# A helical minibinder against an archaeal JAB domain protein

The starting design was an 82-residue helical minibinder that rested against several loops of its target, a JAB domain-containing protein from Archaea.

Target sequence: MRRREVVVNRSVIRSILDYAKACHPKEGILLLKGSLSKNRITVNEVEIPPLAVHGFGFSNFPLHMLPLDFSVVGTAHSHPSGVLRPSITDLNKFYGRIMIIAAYPYRSEENVAVFDREGRLIEYEVVSDV

Starting design: SKEIVEKLRELAKKSRKKAIEFLKENEEKIVLPARDVLFDDDSEASYQMTKAIFNNTIKILEKGDEKKYEKQLNIIIEMLAN

Backbone model:
């Protein structure tokens, strides 16, 4: 039985939305940092990946040039189009355990969704950082 | 495995060059567990991505300063030990 216990710090959601706004109208790309246990994925930090300043969109971001870092549990990227679903090319760039998409207008959690490798919507819990 | 972890810890203290050579000689024994940690699948795409990341990590180990070398090698050792 597959269990999907995804827990995301509120500060992470805020950081994703703020970064997406700052990058708009270009796509923002973030690494999701946290921990993995048997039945839980915890996301407690974001990181701007190496090479992000070179203007890559998500579909052509060179994920293979990342160093090994097992604290990276997934990726987040923004959709200036407002579409809150992964494209096929997004899924071809799936990295880690989850993919978070933030869609324009980046106002609140309503503009954020979490997906698995197959592009299926995953339920997640937002928790306080304290 | 336990044997690889013990050998890597020994080589890491003695010779950066030999530690890197040992990683290269044991690529698959590192890439497969790393794939399992990084991804929740055993697809060809996940394997090839992990292998590409491993090759880049070797480059970092070869060209990085002592801090980068120690950090990256410890990441590999801790993954294999757990």

The binder's Ala34, Val37 and Leu38 in helix 2, with Ile75 and Met79 in helix 4, gathered around the target's Phe70. Helix 3 lay along the target's Leu63 to Leu68, while the end of helix 2 and the following loop reached the target's Tyr95, Arg97 and Arg117.

All structures and binding outcomes here were computed, not measured. Each variant was made from the incumbent, the best design up to that point, and compared with it.

## 1. Positions 38, 76 and 79

The model suggested that changing leucine 38 to asparagine, isoleucine 76 to alanine and methionine 79 to valine left affinity far lower than before. The binder's Leu38 and Met79 had packed against the target's Phe70, and Ile76 against its Leu68. No reliable pose emerged. A polar amide and shorter side chains probably covered this hydrophobic patch poorly, and the starting design remained the incumbent.

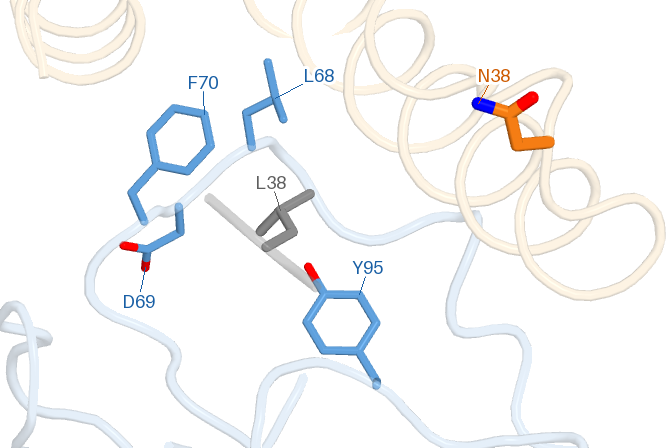
Leucine 38 to asparagine, overlaid on the earlier pose near the target's Leu68, Phe70 and Tyr95, with the old side chain gray, the new one orange and target residues blue. These views use one predicted model apiece and draw its polar contacts as dashes; the description keeps to bonds found in a majority of the models.

## 2. Positions 37 and 75

With valine 37 changed to serine and isoleucine 75 to threonine, predicted binding stayed about level. The binder's Ser37 lost valine's contact with the target's Phe70 but kept the backbone hydrogen bond to its Arg97, while Thr75 touched the target's Phe70 and Ser71. The pose shifted, bringing the binder's Thr50 and Ile53 onto Phe70 and breaking its salt bridge from Asp41 to the target's Arg117. Gains and losses apparently balanced, and the incumbent stood.

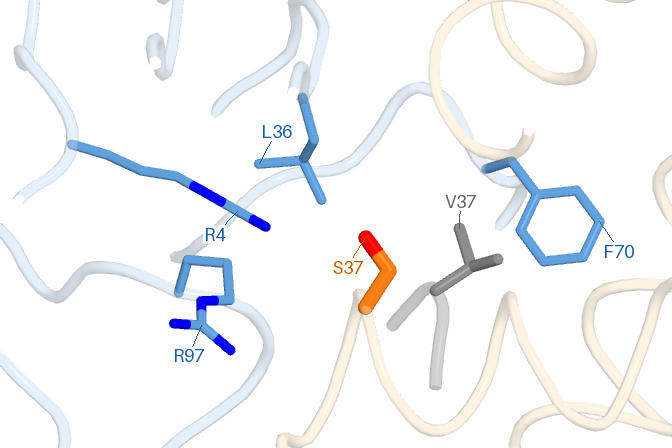
Valine 37 to serine beside the target's Arg4, Leu36, Phe70 and Arg97.

## 3. Positions 38 and 76

The predicted affinity conferred by leucine 38 to proline and isoleucine 76 to glutamate trailed the incumbent's by a wide margin. The original residues had covered the target's Phe70 and Leu68, and their replacements yielded no dependable placement. Proline can distort a helix and glutamate is costly to bury beside leucine, so either could have been responsible. Neither was kept.

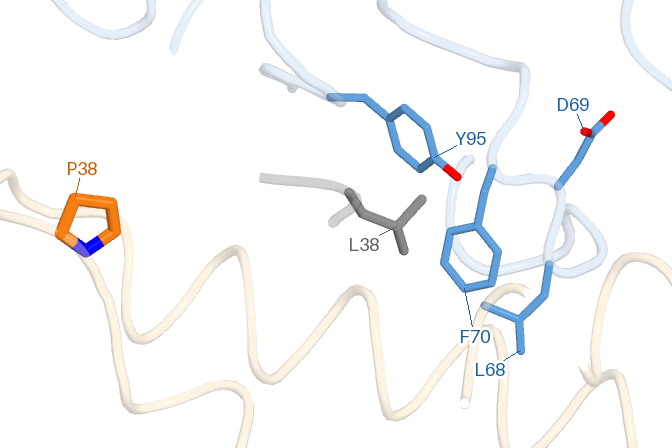
Leucine 38 to proline, overlaid on the earlier pose near the target's Leu68, Phe70 and Tyr95.

## 4. Positions 39, 41 and 75

The form carrying phenylalanine 39 to alanine, aspartate 41 to glutamate and isoleucine 75 to methionine was predicted to perform worse than the incumbent. The binder's Phe39 had rested on the target's Tyr95, whereas alanine only grazed its Arg97 and Arg117. In a shifted pose, the binder's Glu41 preserved the salt bridge to Arg117, but Met75 met the target's Ser71 instead of Phe70. Reduced packing on the target's aromatic rings plausibly explained the decline, and the variant was dropped.

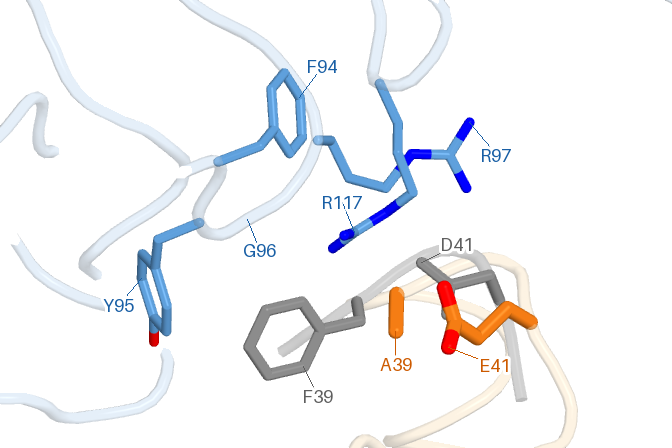
Phenylalanine 39 to alanine and aspartate 41 to glutamate near the target's Tyr95, Arg97 and Arg117.

## 5. Positions 39, 40 and 53

On changing phenylalanine 39 to histidine, aspartate 40 to leucine and isoleucine 53 to aspartate, the modelled interaction suffered severely. The binder's Ile53 had nestled among the target's His64, Leu68 and Tyr95, with Phe39 also on Tyr95 and Asp40 against its Arg97. No trustworthy pose remained. The replacements put charge into a largely nonpolar site and removed it beside an arginine, both likely penalties. The incumbent stayed.

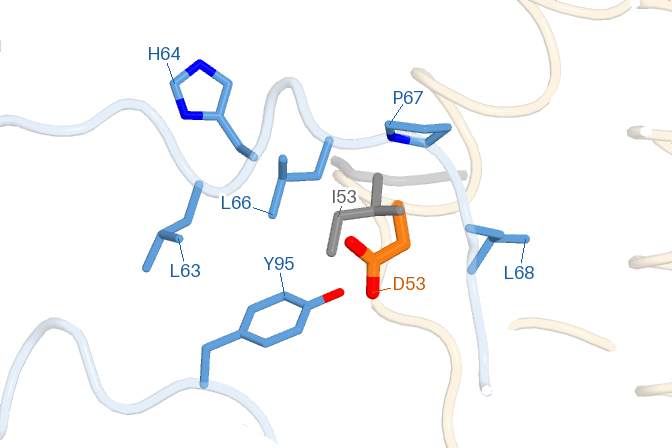
Isoleucine 53 to aspartate, overlaid on the earlier pose near the target's His64, Leu68 and Tyr95.

## 6. Positions 34, 38 and 57

In the variant with alanine 34 to tryptophan, leucine 38 to asparagine and threonine 57 to isoleucine, predicted binding was far weaker than in the incumbent. The binder's Ala34 and Leu38 had touched the target's Phe70, and Thr57 had hydrogen-bonded to the backbone of its Leu68. The complex was too uncertain to interpret, although crowding by tryptophan and polarity at 38 were plausible causes. Nothing was retained.

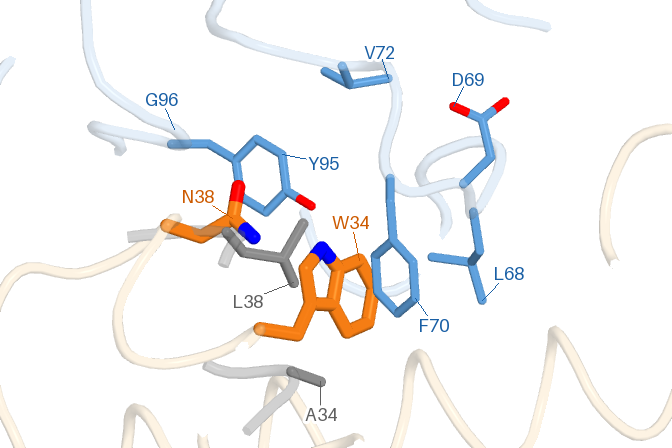
Leucine 38 to asparagine and alanine 34 to tryptophan near the target's Phe70, Val72 and Tyr95.

## 7. Positions 56, 57 and 75

The model suggested that asparagine 56 to tryptophan, threonine 57 to leucine and isoleucine 75 to leucine left affinity much lower. The binder's Asn56 and Thr57 had hydrogen-bonded to the target's backbone at Met65 and Leu68, and Ile75 had touched its Phe70. No firm pose was found. Losing both small polar side chains may have unmoored helix 3, and the variant was set aside.

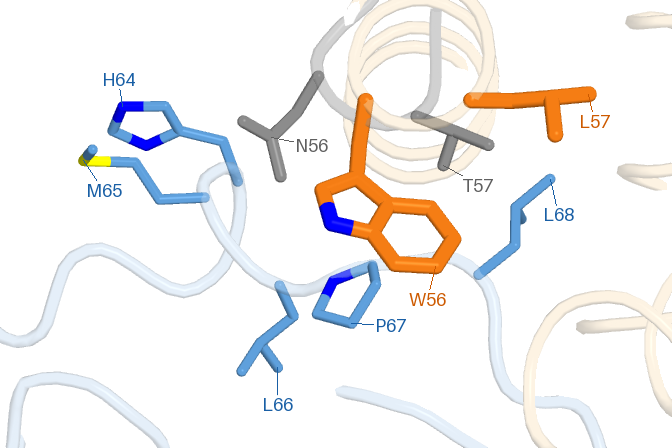
Asparagine 56 to tryptophan and threonine 57 to leucine, overlaid on the earlier pose along the target's His64 to Leu68.

## 8. Positions 56, 75 and 79

When asparagine 56 became histidine, isoleucine 75 methionine and methionine 79 tyrosine, predicted binding went down. The replacements altered the binder's link to the target's Met65 backbone and its helix 4 packing on the target's Phe70. Rigid rings may have fitted less well than the original side chains, but without a credible pose the cause stayed unresolved. The incumbent remained.

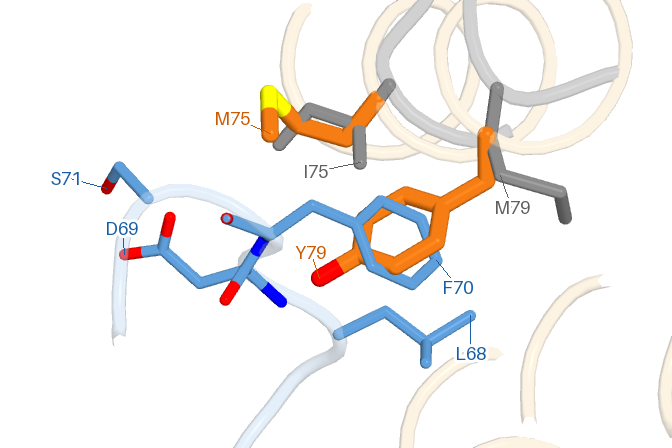
Isoleucine 75 to methionine and methionine 79 to tyrosine, overlaid on the earlier pose near the target's Phe70 and Ser71.

## 9. Positions 34, 38 and 72

The predicted affinity conferred by alanine 34 to glutamate, leucine 38 to methionine and glutamine 72 to tryptophan fell far short of the incumbent's. The binder's Ala34 and Leu38 had flanked the target's Phe70, while Gln72 had hydrogen-bonded to its Leu68 backbone. The variant could not be placed with confidence and was discarded. Methionine preserved hydrophobic character, so suspicion fell more on the added charge at 34 or bulk at 72.

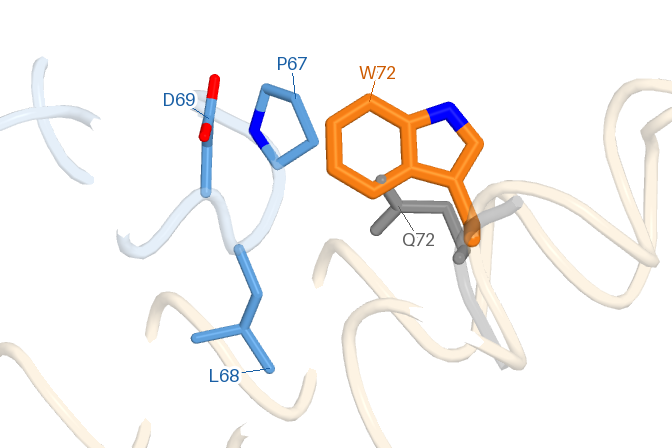
Glutamine 72 to tryptophan, overlaid on the earlier pose near the target's Pro67, Leu68 and Asp69.

## 10. Positions 52, 56 and 75

The form with alanine 52 to glutamate, asparagine 56 to alanine and isoleucine 75 to histidine was predicted to perform worse than the incumbent. As the pose moved, the binder's Glu52 lost alanine's contact with the target's His64. The binder's Ala56, whose side chain cannot hydrogen-bond, merely brushed the target's Leu68, and His75 lay against its Ser71 rather than Phe70. New packing elsewhere apparently did not compensate, so the incumbent held.

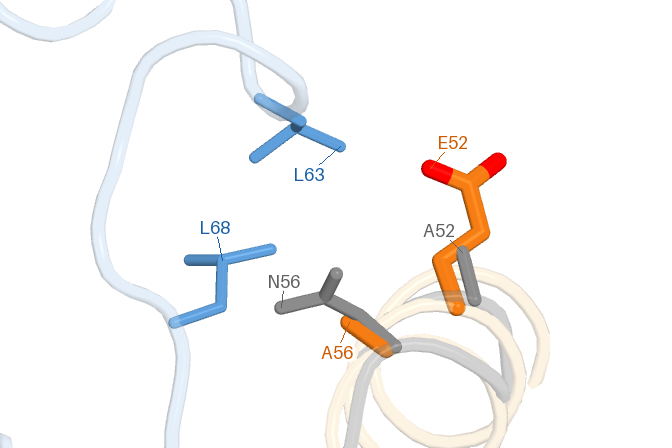
Asparagine 56 to alanine and alanine 52 to glutamate near the target's Leu63 and Leu68, with the old binder overlaid on the new pose.

## 11. Positions 37, 46 and 57

After valine 37 to isoleucine, serine 46 to alanine and threonine 57 to phenylalanine, the modelled interaction was essentially unaffected. In a shifted pose, the binder's Ile37 left the target's Phe70 for its Leu36 and Ser37, while Phe57 exchanged threonine's hydrogen bond for packing on Phe70. Binder position 46 had little contact in either form. The hydrogen bond from position 57 thus seemed dispensable when other contacts replaced it. The incumbent was kept.

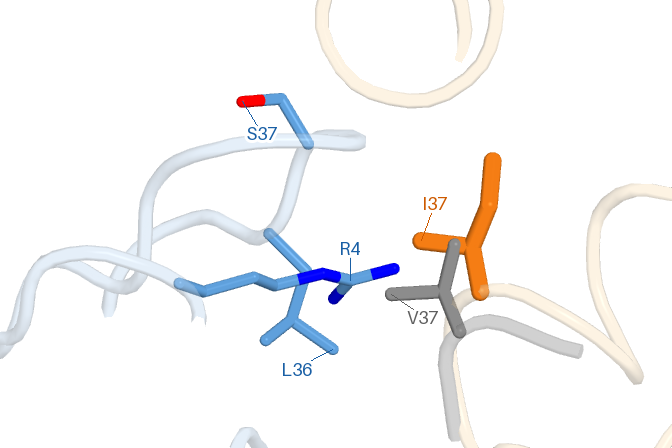
Valine 37 to isoleucine near the target's Arg4, Leu36 and Ser37, with the old binder overlaid on the new pose.

## 12. Positions 52 and 68

In the variant with alanine 52 to serine and lysine 68 to glutamate, predicted binding was stronger than in the incumbent. The binder's Ser52 touched the target's His64 as alanine had, and binder position 68 made no lasting contact before or after. Elsewhere, the binder's Phe39 gained the target's Gly96, and Gln72 lost its hydrogen bond. These contacts did not explain the improvement. Both replacements were carried forward in the new incumbent.

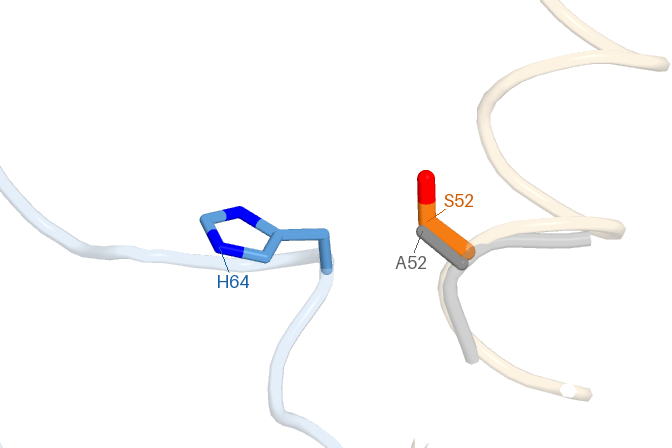
Alanine 52 to serine beside the target's His64.

## 13. Positions 40, 75 and 79

The model suggested that aspartate 40 to asparagine, isoleucine 75 to tyrosine and methionine 79 to glutamate left affinity far lower. The binder's Asp40 had adjoined the target's Arg97, and Ile75 and Met79 its Phe70. No convincing pose survived. Removing an acid beside arginine and adding bulk and charge beside phenylalanine could each have contributed. The incumbent remained variant 12.

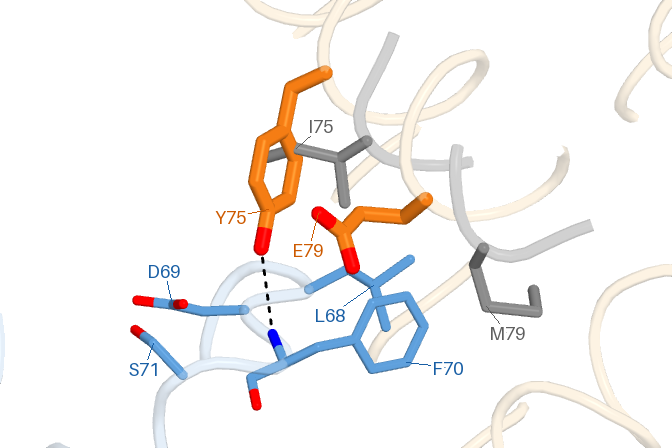
Isoleucine 75 to tyrosine and methionine 79 to glutamate near the target's Phe70 and Ser71.

## 14. Positions 56, 57 and 75

With asparagine 56 changed to alanine, threonine 57 to phenylalanine and isoleucine 75 to histidine, predicted binding dropped sharply. The binder gave up side chains that had bonded to the target's backbone and covered its Phe70, and its placement became uncertain. Phe57 had been tolerated in variant 11, whereas Ala56 and His75 had shared in the decline of variant 10, making that pair the likelier liability. None was adopted.

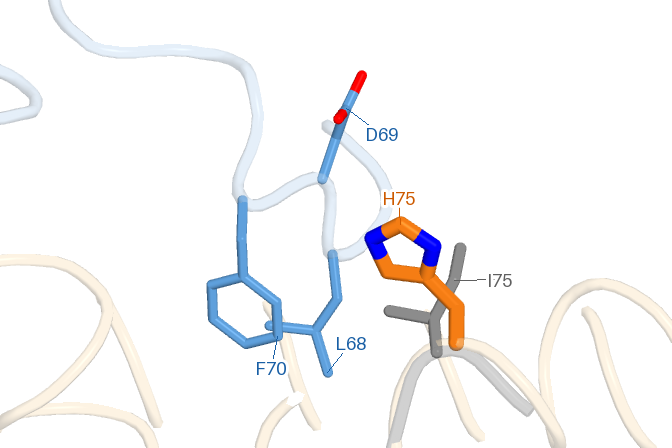
Isoleucine 75 to histidine, overlaid on the earlier pose near the target's Leu68, Asp69 and Phe70.

## 15. Positions 37, 38 and 39

The predicted affinity conferred by valine 37 to serine, leucine 38 to phenylalanine and phenylalanine 39 to tryptophan exceeded the incumbent's. Where leucine had touched only the target's Phe70, the binder's Phe38 also reached its Leu36 and Tyr95 in a shifted pose. The binder's Trp39 stayed on Tyr95 and added a backbone hydrogen bond to the target's Arg97, with which Asp40 now formed a salt bridge. The binder's Ser37 left Phe70, its backbone bonding to the target's Arg4 and Arg97. Larger aromatic faces probably filled the site better, though no replacement was isolated. This variant became the incumbent.

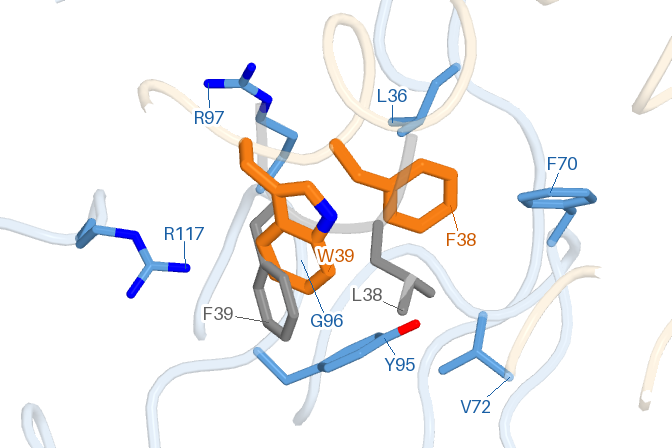
Leucine 38 to phenylalanine and phenylalanine 39 to tryptophan among the target's Leu36, Phe70, Tyr95 and Arg97.

## 16. Positions 36, 37 and 60

The form with aspartate 36 to tyrosine, serine 37 to valine and isoleucine 60 to asparagine was predicted to perform better than the incumbent. Binder positions 36 and 37 lost their backbone hydrogen bonds, and Tyr36 found no stable partner, but the restored Val37 packed on the target's Leu36 and Ser37. The binder's Asn60 hydrogen-bonded to the target's Asp69, which isoleucine had simply touched. Matching nonpolar with nonpolar and amide with carboxylate plausibly outweighed the losses, and all three replacements were kept.

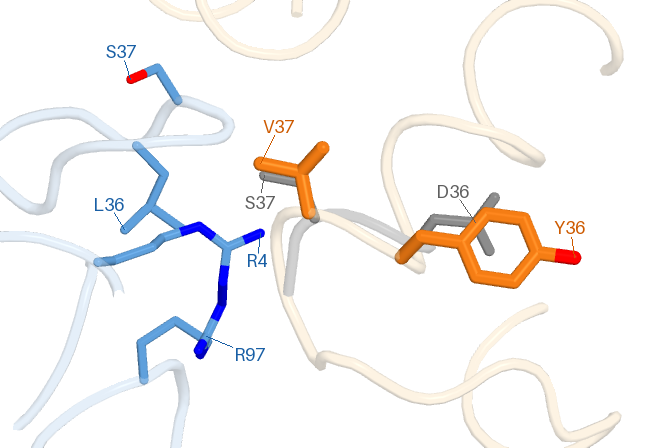
Serine 37 to valine and aspartate 36 to tyrosine near the target's Arg4, Leu36, Ser37 and Arg97.

## The final design and what the target favored

Variant 16 was the best overall, with a confidently modelled interface and far better predicted binding than the start. It carried Tyr36, Phe38, Trp39, Ser52, Asn60 and Glu68.

Final design: SKEIVEKLRELAKKSRKKAIEFLKENEEKIVLPARYVFWDDDSEASYQMTKSIFNNTIKNLEKGDEKEYEKQLNIIIEMLAN

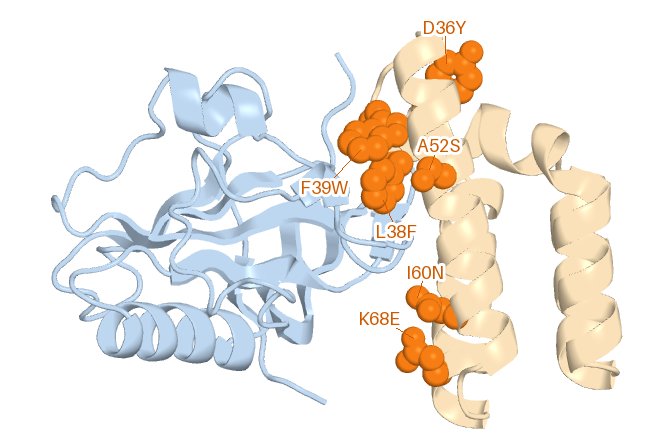
The final complex, with the target pale blue, the binder pale orange and side chains that differ from the start as orange spheres.

The predictions favored close, largely hydrophobic packing around the target's Phe70, supplied by the binder's Ala34, Phe38, Ile53, Phe54, Ile75 and Met79. Large aromatics at binder positions 38 and 39 extended that cover to the target's Tyr95 and Gly96, while Val37 met its Leu36.

Polar side chains suited the rim. The binder's Asn56 and Thr57 bonded to the target's backbone, Asn60 and Gln72 to its Asp69, and Asp40 and Lys71 formed salt bridges with its Arg2 and Glu45. Binder positions 37 and 57 tolerated some variation.

Because replacements came in groups, the cautions remained inferences. The predictions disfavored charge at binder positions 34, 53, 76 and 79, bulk at 34, rings at 75, small or polar residues at 38 and 39, and loss of Asp40 or Asn56.